# Designing a minibinder against a Burkholderiales immunity protein

A phenylalanine, lying between a methionine and a leucine on one helix, marks this site on an Immunity protein 30 domain-containing protein from Burkholderiales. Acidic side chains line neighboring helices.

Target sequence: MSLRYIMQLLDIIDHAFKKVDFPPKEDLIDCALPDQDYGFQVAEDLENWRTRTPDEDFLREMHQELRKLSAVTTRWIIPHYLRYALTEQAKYSRMETSFFVLSLVARSEEEIEQVAKRLSSMNTEQVRCLKKVLEYLRADTDWAEYMGEYIEAALATLRSLRI

Starting binder, 67 residues: MTPEERRRIIDEAVAILLEIRRQGGDPDRHGDEAFEAALRVVLPDGDLPPEVILEILREVRERVRAR

Backbone model:
């Protein structure tokens, strides 16, 4: 894939998400989660990044927690995973990007509703941007070989949400 | 990967994280590294599917938190 196309995707990501701010602390975690120490701990960990620039360590810290995030936090975190997925480092470590893709896979009506809820704060342009980056990953030989079936499943899930 | 290899990877990763916690570290911040170290010991050339890795990491975290 050419560097020129990657730079175009980065511009598309920046444009689609340009006005998305870090949410208030009380909005970080899905409010339907039980009042458990676990949900509180995830919110505390995430809050530490309010004043810091997310990097690959942040993405590794959060990649198992994506399904617990509120819709507004999901909208905020998505561009960080999308930009990282376009880097060579992401192909070397692989877990951050593949766990992000897995968070978008639904295999039941209940899981489809859960994904829909997490994406419900995104607008049409942001969803289109997400699909476009996933299509890029599907076309990349290395990502297709490692997780092509999960990328296809994520795209199929997004199509079923009528977005 | 055999069921025994899976169990050994989990046991080793749990042991690493419990030692980190004993020394004052946060095991929730070291799951990936503990898994990678455990994988190298049990399956030096292993390359696991991402969904299998996620299942292992989840089970490791649950066992560490239960102790």
């Amino acid at each position: 894939m050419s560097l020129r196309y990657i730079m175009q995707l980065l511009d598309i990501i920046d444009h689609a998400f340009k006005k998305v701010d870090f949410p208030p602390k009380e909005d970080l975690i899905d409010c339907a989660l039980p009042d458990q120490d676990y949900g509180f701990q995830v919110a505390e960990d995430l809050e530490n990044w309010r004043t810091r620039t997310p990097d690959e360590d942040f993405l590794r810290e959060m990649h198992q927690e994506l399904r617990k995030l509120s819709a507004v936090t999901t909208r905020w975190i998505i561009p960080h995973y999308l930009r990282y997925a376009l880097t060579e480092q992401a192909k070397y470590s692989r877990m951050e990007t593949s766990f992000f893709v897995l968070s978008l896979v639904a295999r039941s009506e209940e899981e489809i509703e859960q994904v829909a809820k997490r994406l419900s704060s995104m607008n049409t342009e942001q969803v289109r941007c997400l699909k476009k980056v996933l299509e890029y990953l599907r076309a990349d030989t290395d990502w297709a070989e490692y997780m092509g079936e999960y990328i296809e499943a994520a795209l199929a899930t997004l199509r079923s949400l009528r977005i | 990967m055999t069921p025994e290899e899976r169990r050994r990877i989990i046991d080793e990763a749990v042991a690493i994280l419990l030692e980190i916690r004993r020394q004052g570290g946060d095991p929730d911040r070291h799951g990936d590294e503990a898994f990678e170290a455990a994988l190298r010991v049990v399956l030096p050339d292993g390359d696991l599917p991402p969904e299998v890795i996620l299942e292992i990491l989840r089970e490791v975290r649950e066992r560490v938190r239960a102790r």

The starting binder rests Ile53, Leu54 and Leu57 of helix 3 on that phenylalanine, the target's Phe99, while helix 2 reaches the target's Glu61, His63 and Met95. All structures and binding outcomes here are computed, not measured. Mutations are always in the binder, and each variant is compared with the parent sequence, the best design up to that point.

1. What does R29I/V41K do to the starting binder? Predicted affinity is higher, and this variant becomes the parent sequence. On helix 2, Arg29 gives up a salt bridge to the target's Glu61, and isoleucine lies against the target's Asp57 instead. Position 41 makes no lasting contact either way, though neither mutation is tested alone. The binder's Asp28 now sits near the target's Asp45 and Glu61.

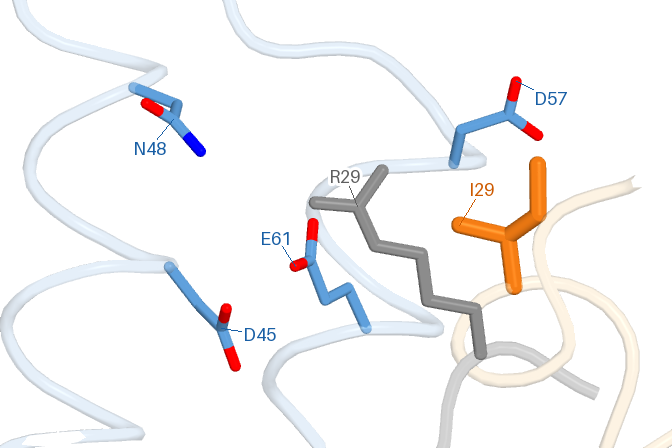
R29I near target Asp57 and Glu61, with the old side chain in gray, the new in orange and target residues in blue. Here and below, any dashes link polar atoms that lie close in one sampled model; only those that persist from model to model count as bonds in the text.

2. How does helix 3 respond to I53R/L54Y/R58K? Predicted affinity is much lower, with no reliable binding arrangement. Ile53 and Leu54 normally cover the target's Phe99 and, respectively, Met95 and Leu102. A charge and a bulky polar ring probably suit this greasy patch poorly, and losing Arg58's hydrogen bond to the target's Gln64 backbone may also matter.

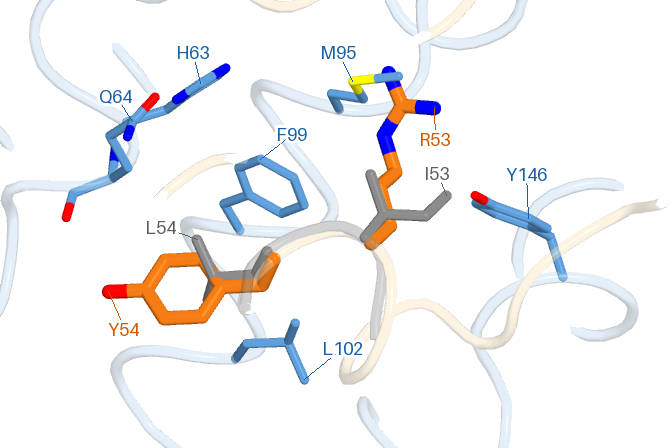
L54Y and I53R laid onto the parent's pose, near target Met95, Phe99 and Leu102.

3. What follows from D28N, on helix 2? Predicted affinity is much higher, and the mutation is carried forward. Aspartate faced the like charges of the target's Asp45 and Glu61, whereas asparagine hydrogen-bonds to the first and rests against the second. An amide of similar size likely helps by replacing repulsion with a hydrogen bond donor.

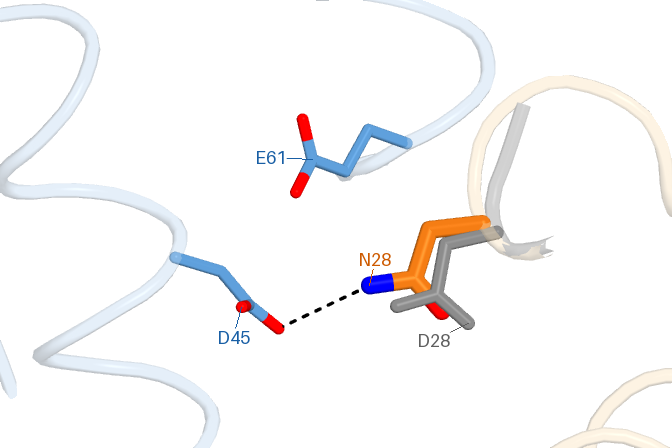
D28N beside target Asp45 and Glu61.

4. Does R7D, on helix 1, change anything? Predicted affinity is about the same, so the parent sequence stays. Neither side chain keeps contact with the target, which probably explains why reversing the charge matters so little.

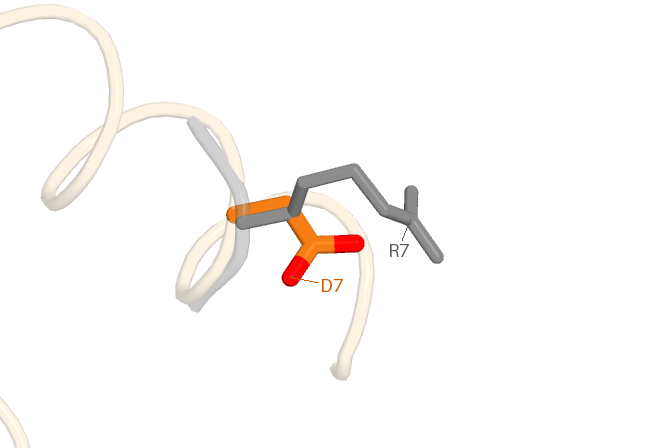
R7D, with no target residue close enough to draw.

5. How does G25R/R58D fare? Predicted affinity is much lower. Asp58, on helix 3, hydrogen-bonds to the target's Gln64 and ends Arg58's like-charge pairing with the target's Arg67 and Lys68. However, the binder's Asn28 loses its hold on the acidic patch. Position 25 has no steady contact before or after, but replacing a flexible glycine may distort the loop leading to Asn28.

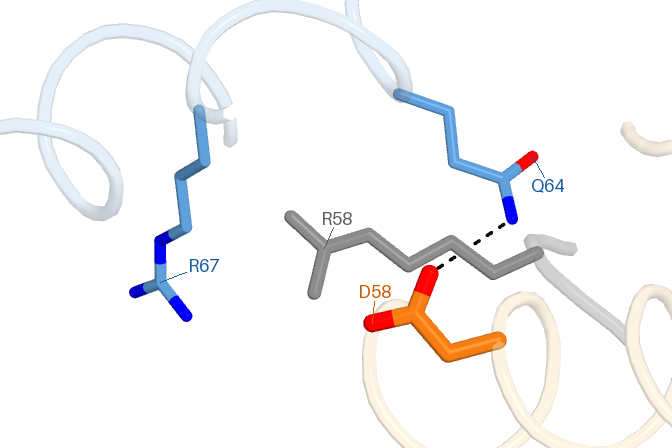
R58D near target Gln64 and Arg67.

6. What about R58D alone? Predicted affinity is lower, though by less than with G25R, suggesting that the loop mutation adds a cost. Asp58 again hydrogen-bonds to the target's Gln64, while the binder's Asp32 no longer packs against the target's His63. Removing repulsion looks favorable, and the contacts do not clearly explain the decline.

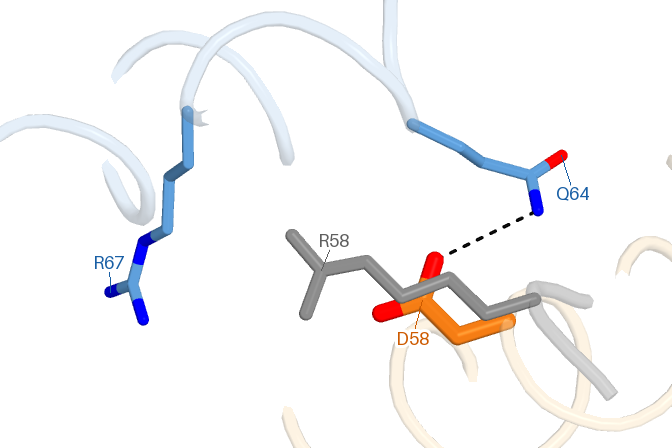
R58D as a single mutation, beside target Gln64 and Arg67.

7. What is the effect of D32P/F35T/E51M? Predicted affinity falls sharply, and no dependable complex emerges. In the parent sequence, Asp32 hydrogen-bonds to the target's His63, Phe35 leans on its Met95, and Glu51 pairs with its Arg107. Proline may disturb helix 2, threonine offers less nonpolar surface, and methionine cannot form a salt bridge, so any of them could contribute.

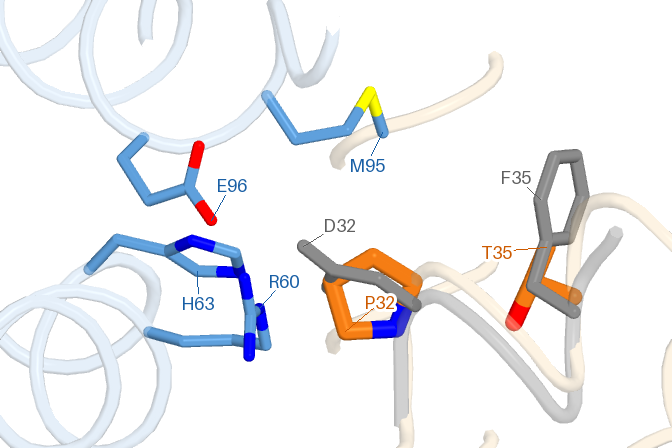
D32P and F35T near target His63, Met95 and Glu96.

8. Where does E51W/R65H, at opposite ends of helix 3, lead? Predicted affinity is much lower, and the binder's placement is uncertain. Glu51 forms a salt bridge with the target's Arg107, and Arg65 with the target's Asp45 and Glu65. Neutral tryptophan and short, mostly uncharged histidine probably cannot replace these pairings.

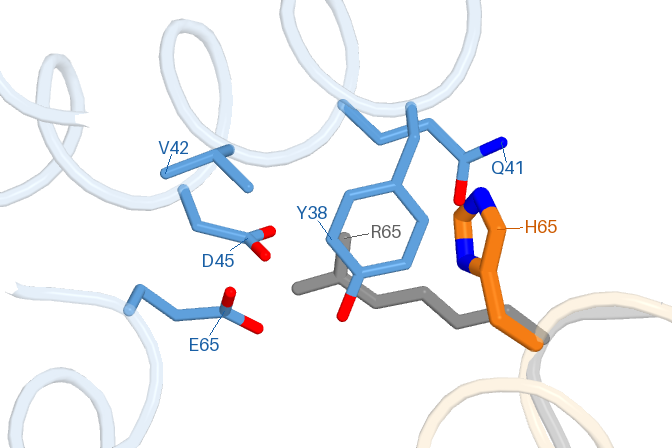
R65H laid onto the parent's pose, near target Tyr38, Asp45 and Glu65.

9. And D26N/E33D/R58D? Predicted affinity is higher, and all three mutations enter the parent sequence. In the loop before helix 2, Asp26 sat unfavorably near the target's Glu61, to which Asn26 now hydrogen-bonds. Position 33 makes no steady contact, and Asp58 and the binder's Arg61 both hydrogen-bond to the target's Gln64. Since R58D alone lowers predicted affinity, D26N is a plausible source of the gain, but it is never isolated.

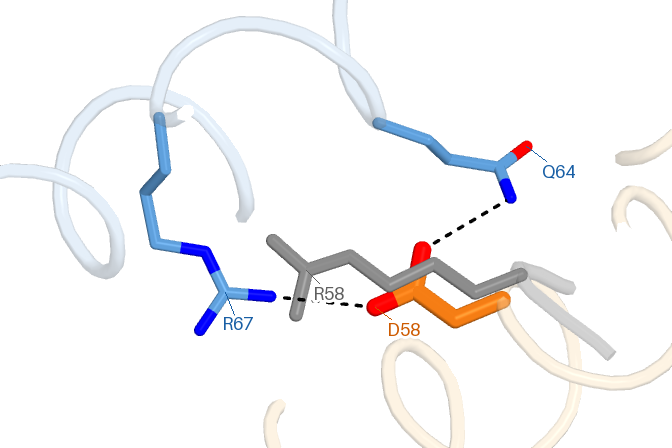
R58D in the triple variant, near target Gln64 and Arg67.

10. What happens with I29V/D32K/L57P? Predicted affinity is far lower, without a trustworthy model of the complex. Valine shortens the side chain touching the target's Asp57, and lysine replaces the partner of its His63. Leu57 normally contacts the target's Gln64 and Phe99, and proline there may kink helix 3. The three effects cannot be separated.

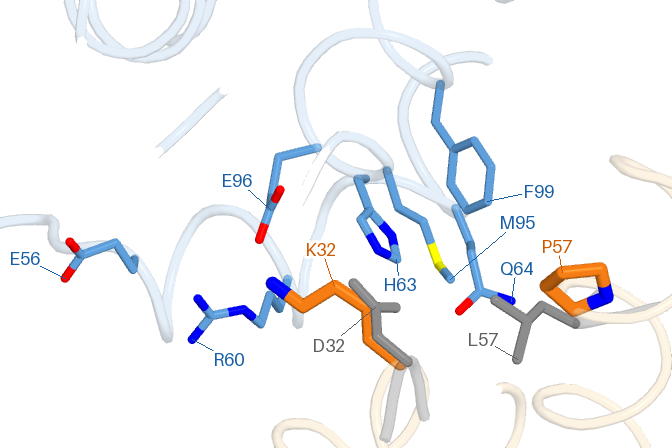
D32K and L57P laid onto the parent's pose, near target His63, Gln64 and Phe99.

11. How does N28Y/R65K compare? Predicted affinity is much lower. Tyr28 lies against the target's Tyr38, giving up asparagine's hydrogen bond to Asp45. Lys65 pairs with the target's Asp35, abandoning arginine's contacts with Tyr38, Gln41, Asp45 and Glu65. Keeping a positive charge does not preserve that network here, though the bulky tyrosine may share responsibility.

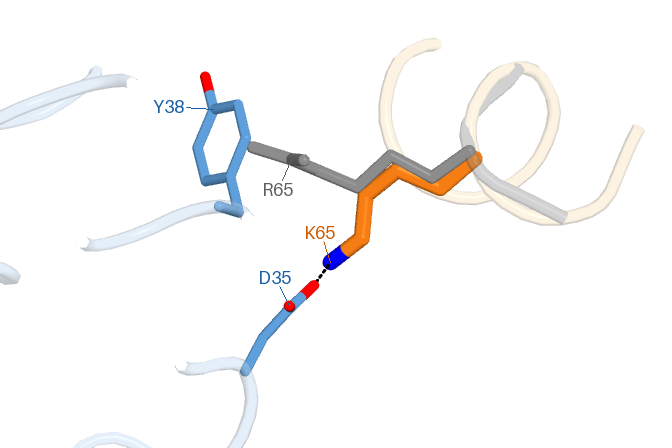
R65K near target Asp35 and Tyr38, with the old binder laid onto the new pose.

12. What does L57F, in the middle of helix 3, bring? Predicted affinity is lower. The ring adds the target's His63 and Met95 to leucine's contacts, but the backbone hydrogen bond to the target's Gln64 disappears. The binder's Asn28, Ile29 and Leu54 also lose packing, so the extra bulk seems to unsettle the surrounding fit.

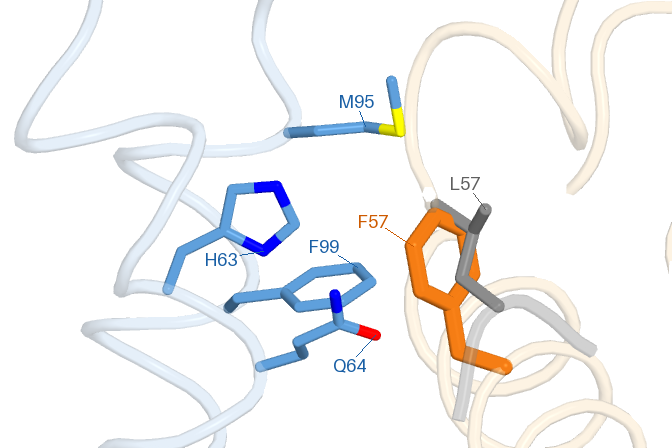
L57F among target His63, Gln64, Met95 and Phe99.

13. What comes of P50V/R61L/R65H? Predicted affinity drops steeply, and no convincing docked structure results. Pro50 normally sits against the target's Tyr146 and Tyr150, while the binder's Arg61 and Arg65 both pair with the target's Glu65. Removing both positive charges beside an acidic surface is a likely cause, although valine's part is unknown.

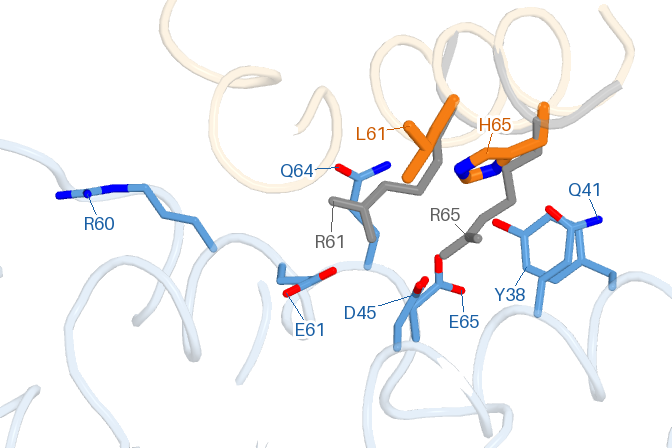
R65H and R61L laid onto the parent's pose, near target Asp45, Gln64 and Glu65.

14. Does E51Q, near the start of helix 3, make a difference? Predicted affinity is lower. Glutamine still touches the target's Tyr150 but loses the salt bridge to Arg107 and the contact with Leu102. The two side chains are nearly the same size, so the negative charge appears to matter.

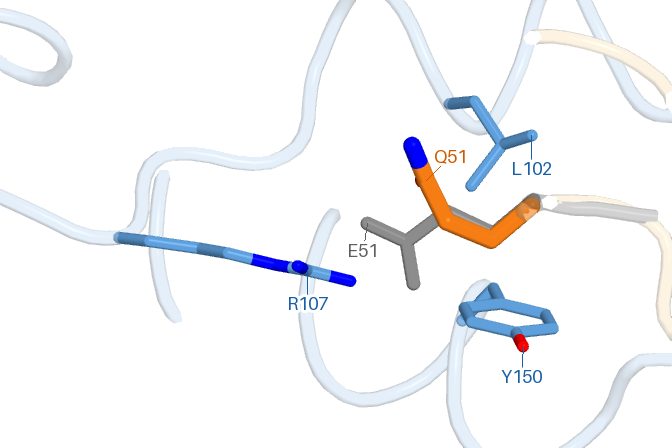
E51Q near target Leu102, Arg107 and Tyr150.

15. How does N28E/L54R/D58R turn out? Predicted affinity is much lower, and the binder adopts a different pose, in which none of these positions keeps contact. The original pose would put Glu28 beside the target's acids, Arg54 on its Phe99 and Leu102, and Arg58 back near its Arg67. The first two seem especially mismatched.

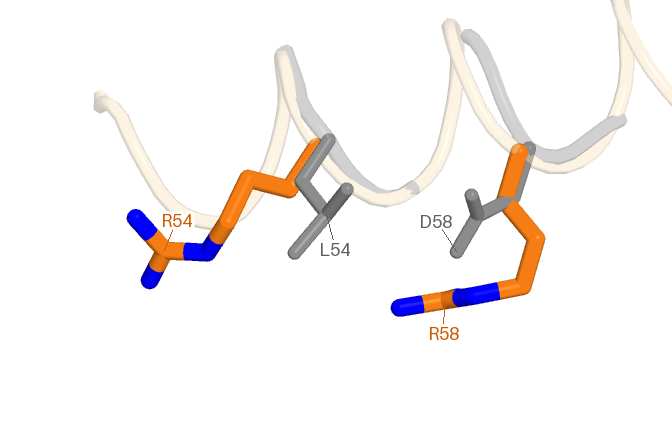
L54R and D58R, with the old binder laid onto the new pose and no target residue close enough to draw.

16. What does R65S do near the binder's C-terminus? Predicted affinity is much lower. Serine keeps none of arginine's contacts with the target's Tyr38, Gln41, Asp45 and Glu65, and the binder's Asn28 and Ile29 lose their partners too. This single mutation suggests that the long, charged side chain anchors this end of the interface.

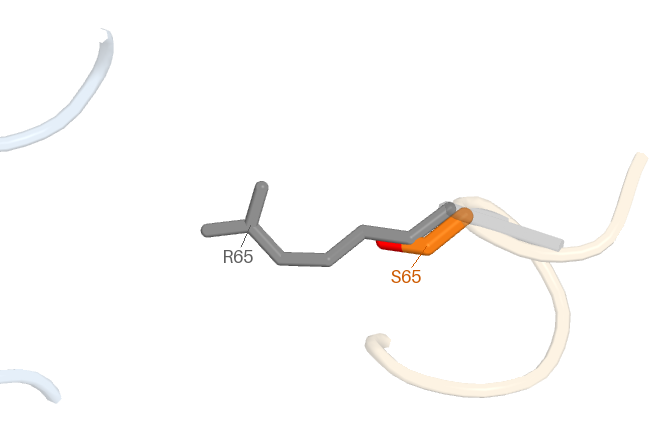
R65S, with the old binder laid onto the new pose and no target residue close enough to draw.

17. What results from I29F/E36D/L54G? Predicted affinity is far lower. Phe29 touches the target's Glu61 as well as Asp57, but the shorter Asp36 no longer reaches its Met95. Gly54 only grazes the target's Phe99, which the binder's Ile53 also leaves. Thinner cover of the nonpolar patch is a likely cause, and glycine may also loosen helix 3.

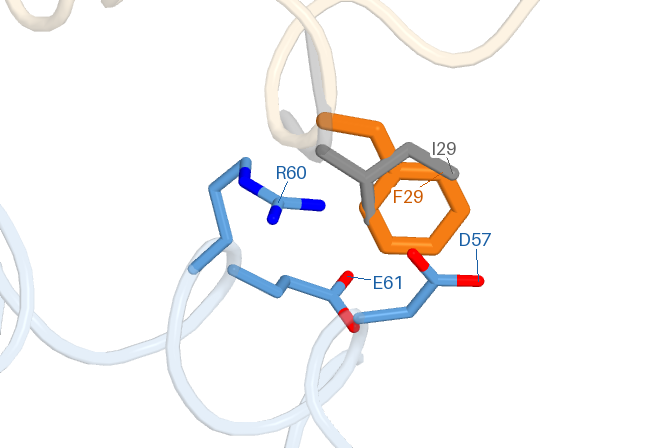
I29F near target Asp57, Arg60 and Glu61.

The best design is variant 9, which carries D26N/D28N/R29I/E33D/V41K/R58D. Its modelled interface is confident, and its predicted affinity is much higher than the starting binder's.

Final sequence: MTPEERRRIIDEAVAILLEIRRQGGNPNIHGDDAFEAALRKVLPDGDLPPEVILEILDEVRERVRAR

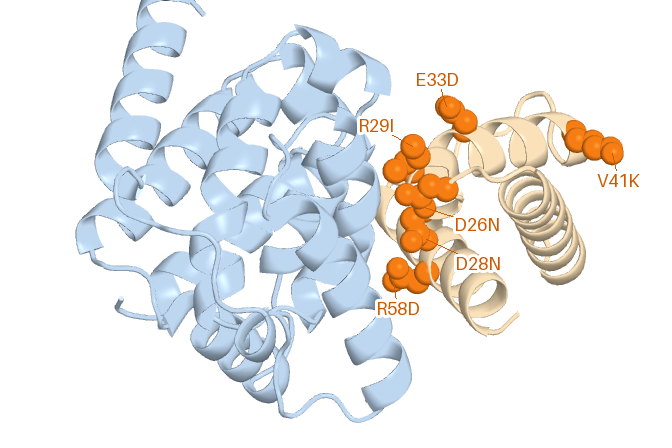
The whole final complex, with the target pale blue, the binder pale orange and side chains that differ from the start as orange spheres.

Against this target, the predictions favor a nonpolar center with matched polar edges. Aliphatic side chains at binder positions 53, 54 and 57 cover the target's Phe99, and leucine suits 57 better than phenylalanine. At one edge, glutamate at 51 meets the target's Arg107. At the other, arginines at 61 and 65 meet its acidic patch, with the clearest evidence for 65. Beside the target's Asp45 and Glu61, a small neutral hydrogen bond donor is favored at 28, and probably at 26. The binder's Ile29, Asp32, Phe35, Glu36 and Pro50 add contacts whose separate value is untested.

The predictions argue against acids facing the acidic patch and against removing the charge at 51 or 65. On the weaker evidence of combined mutations, they also discourage charged residues or glycine over the target's Phe99, prolines within the contacting helices, and arginine in place of the binder's Gly25.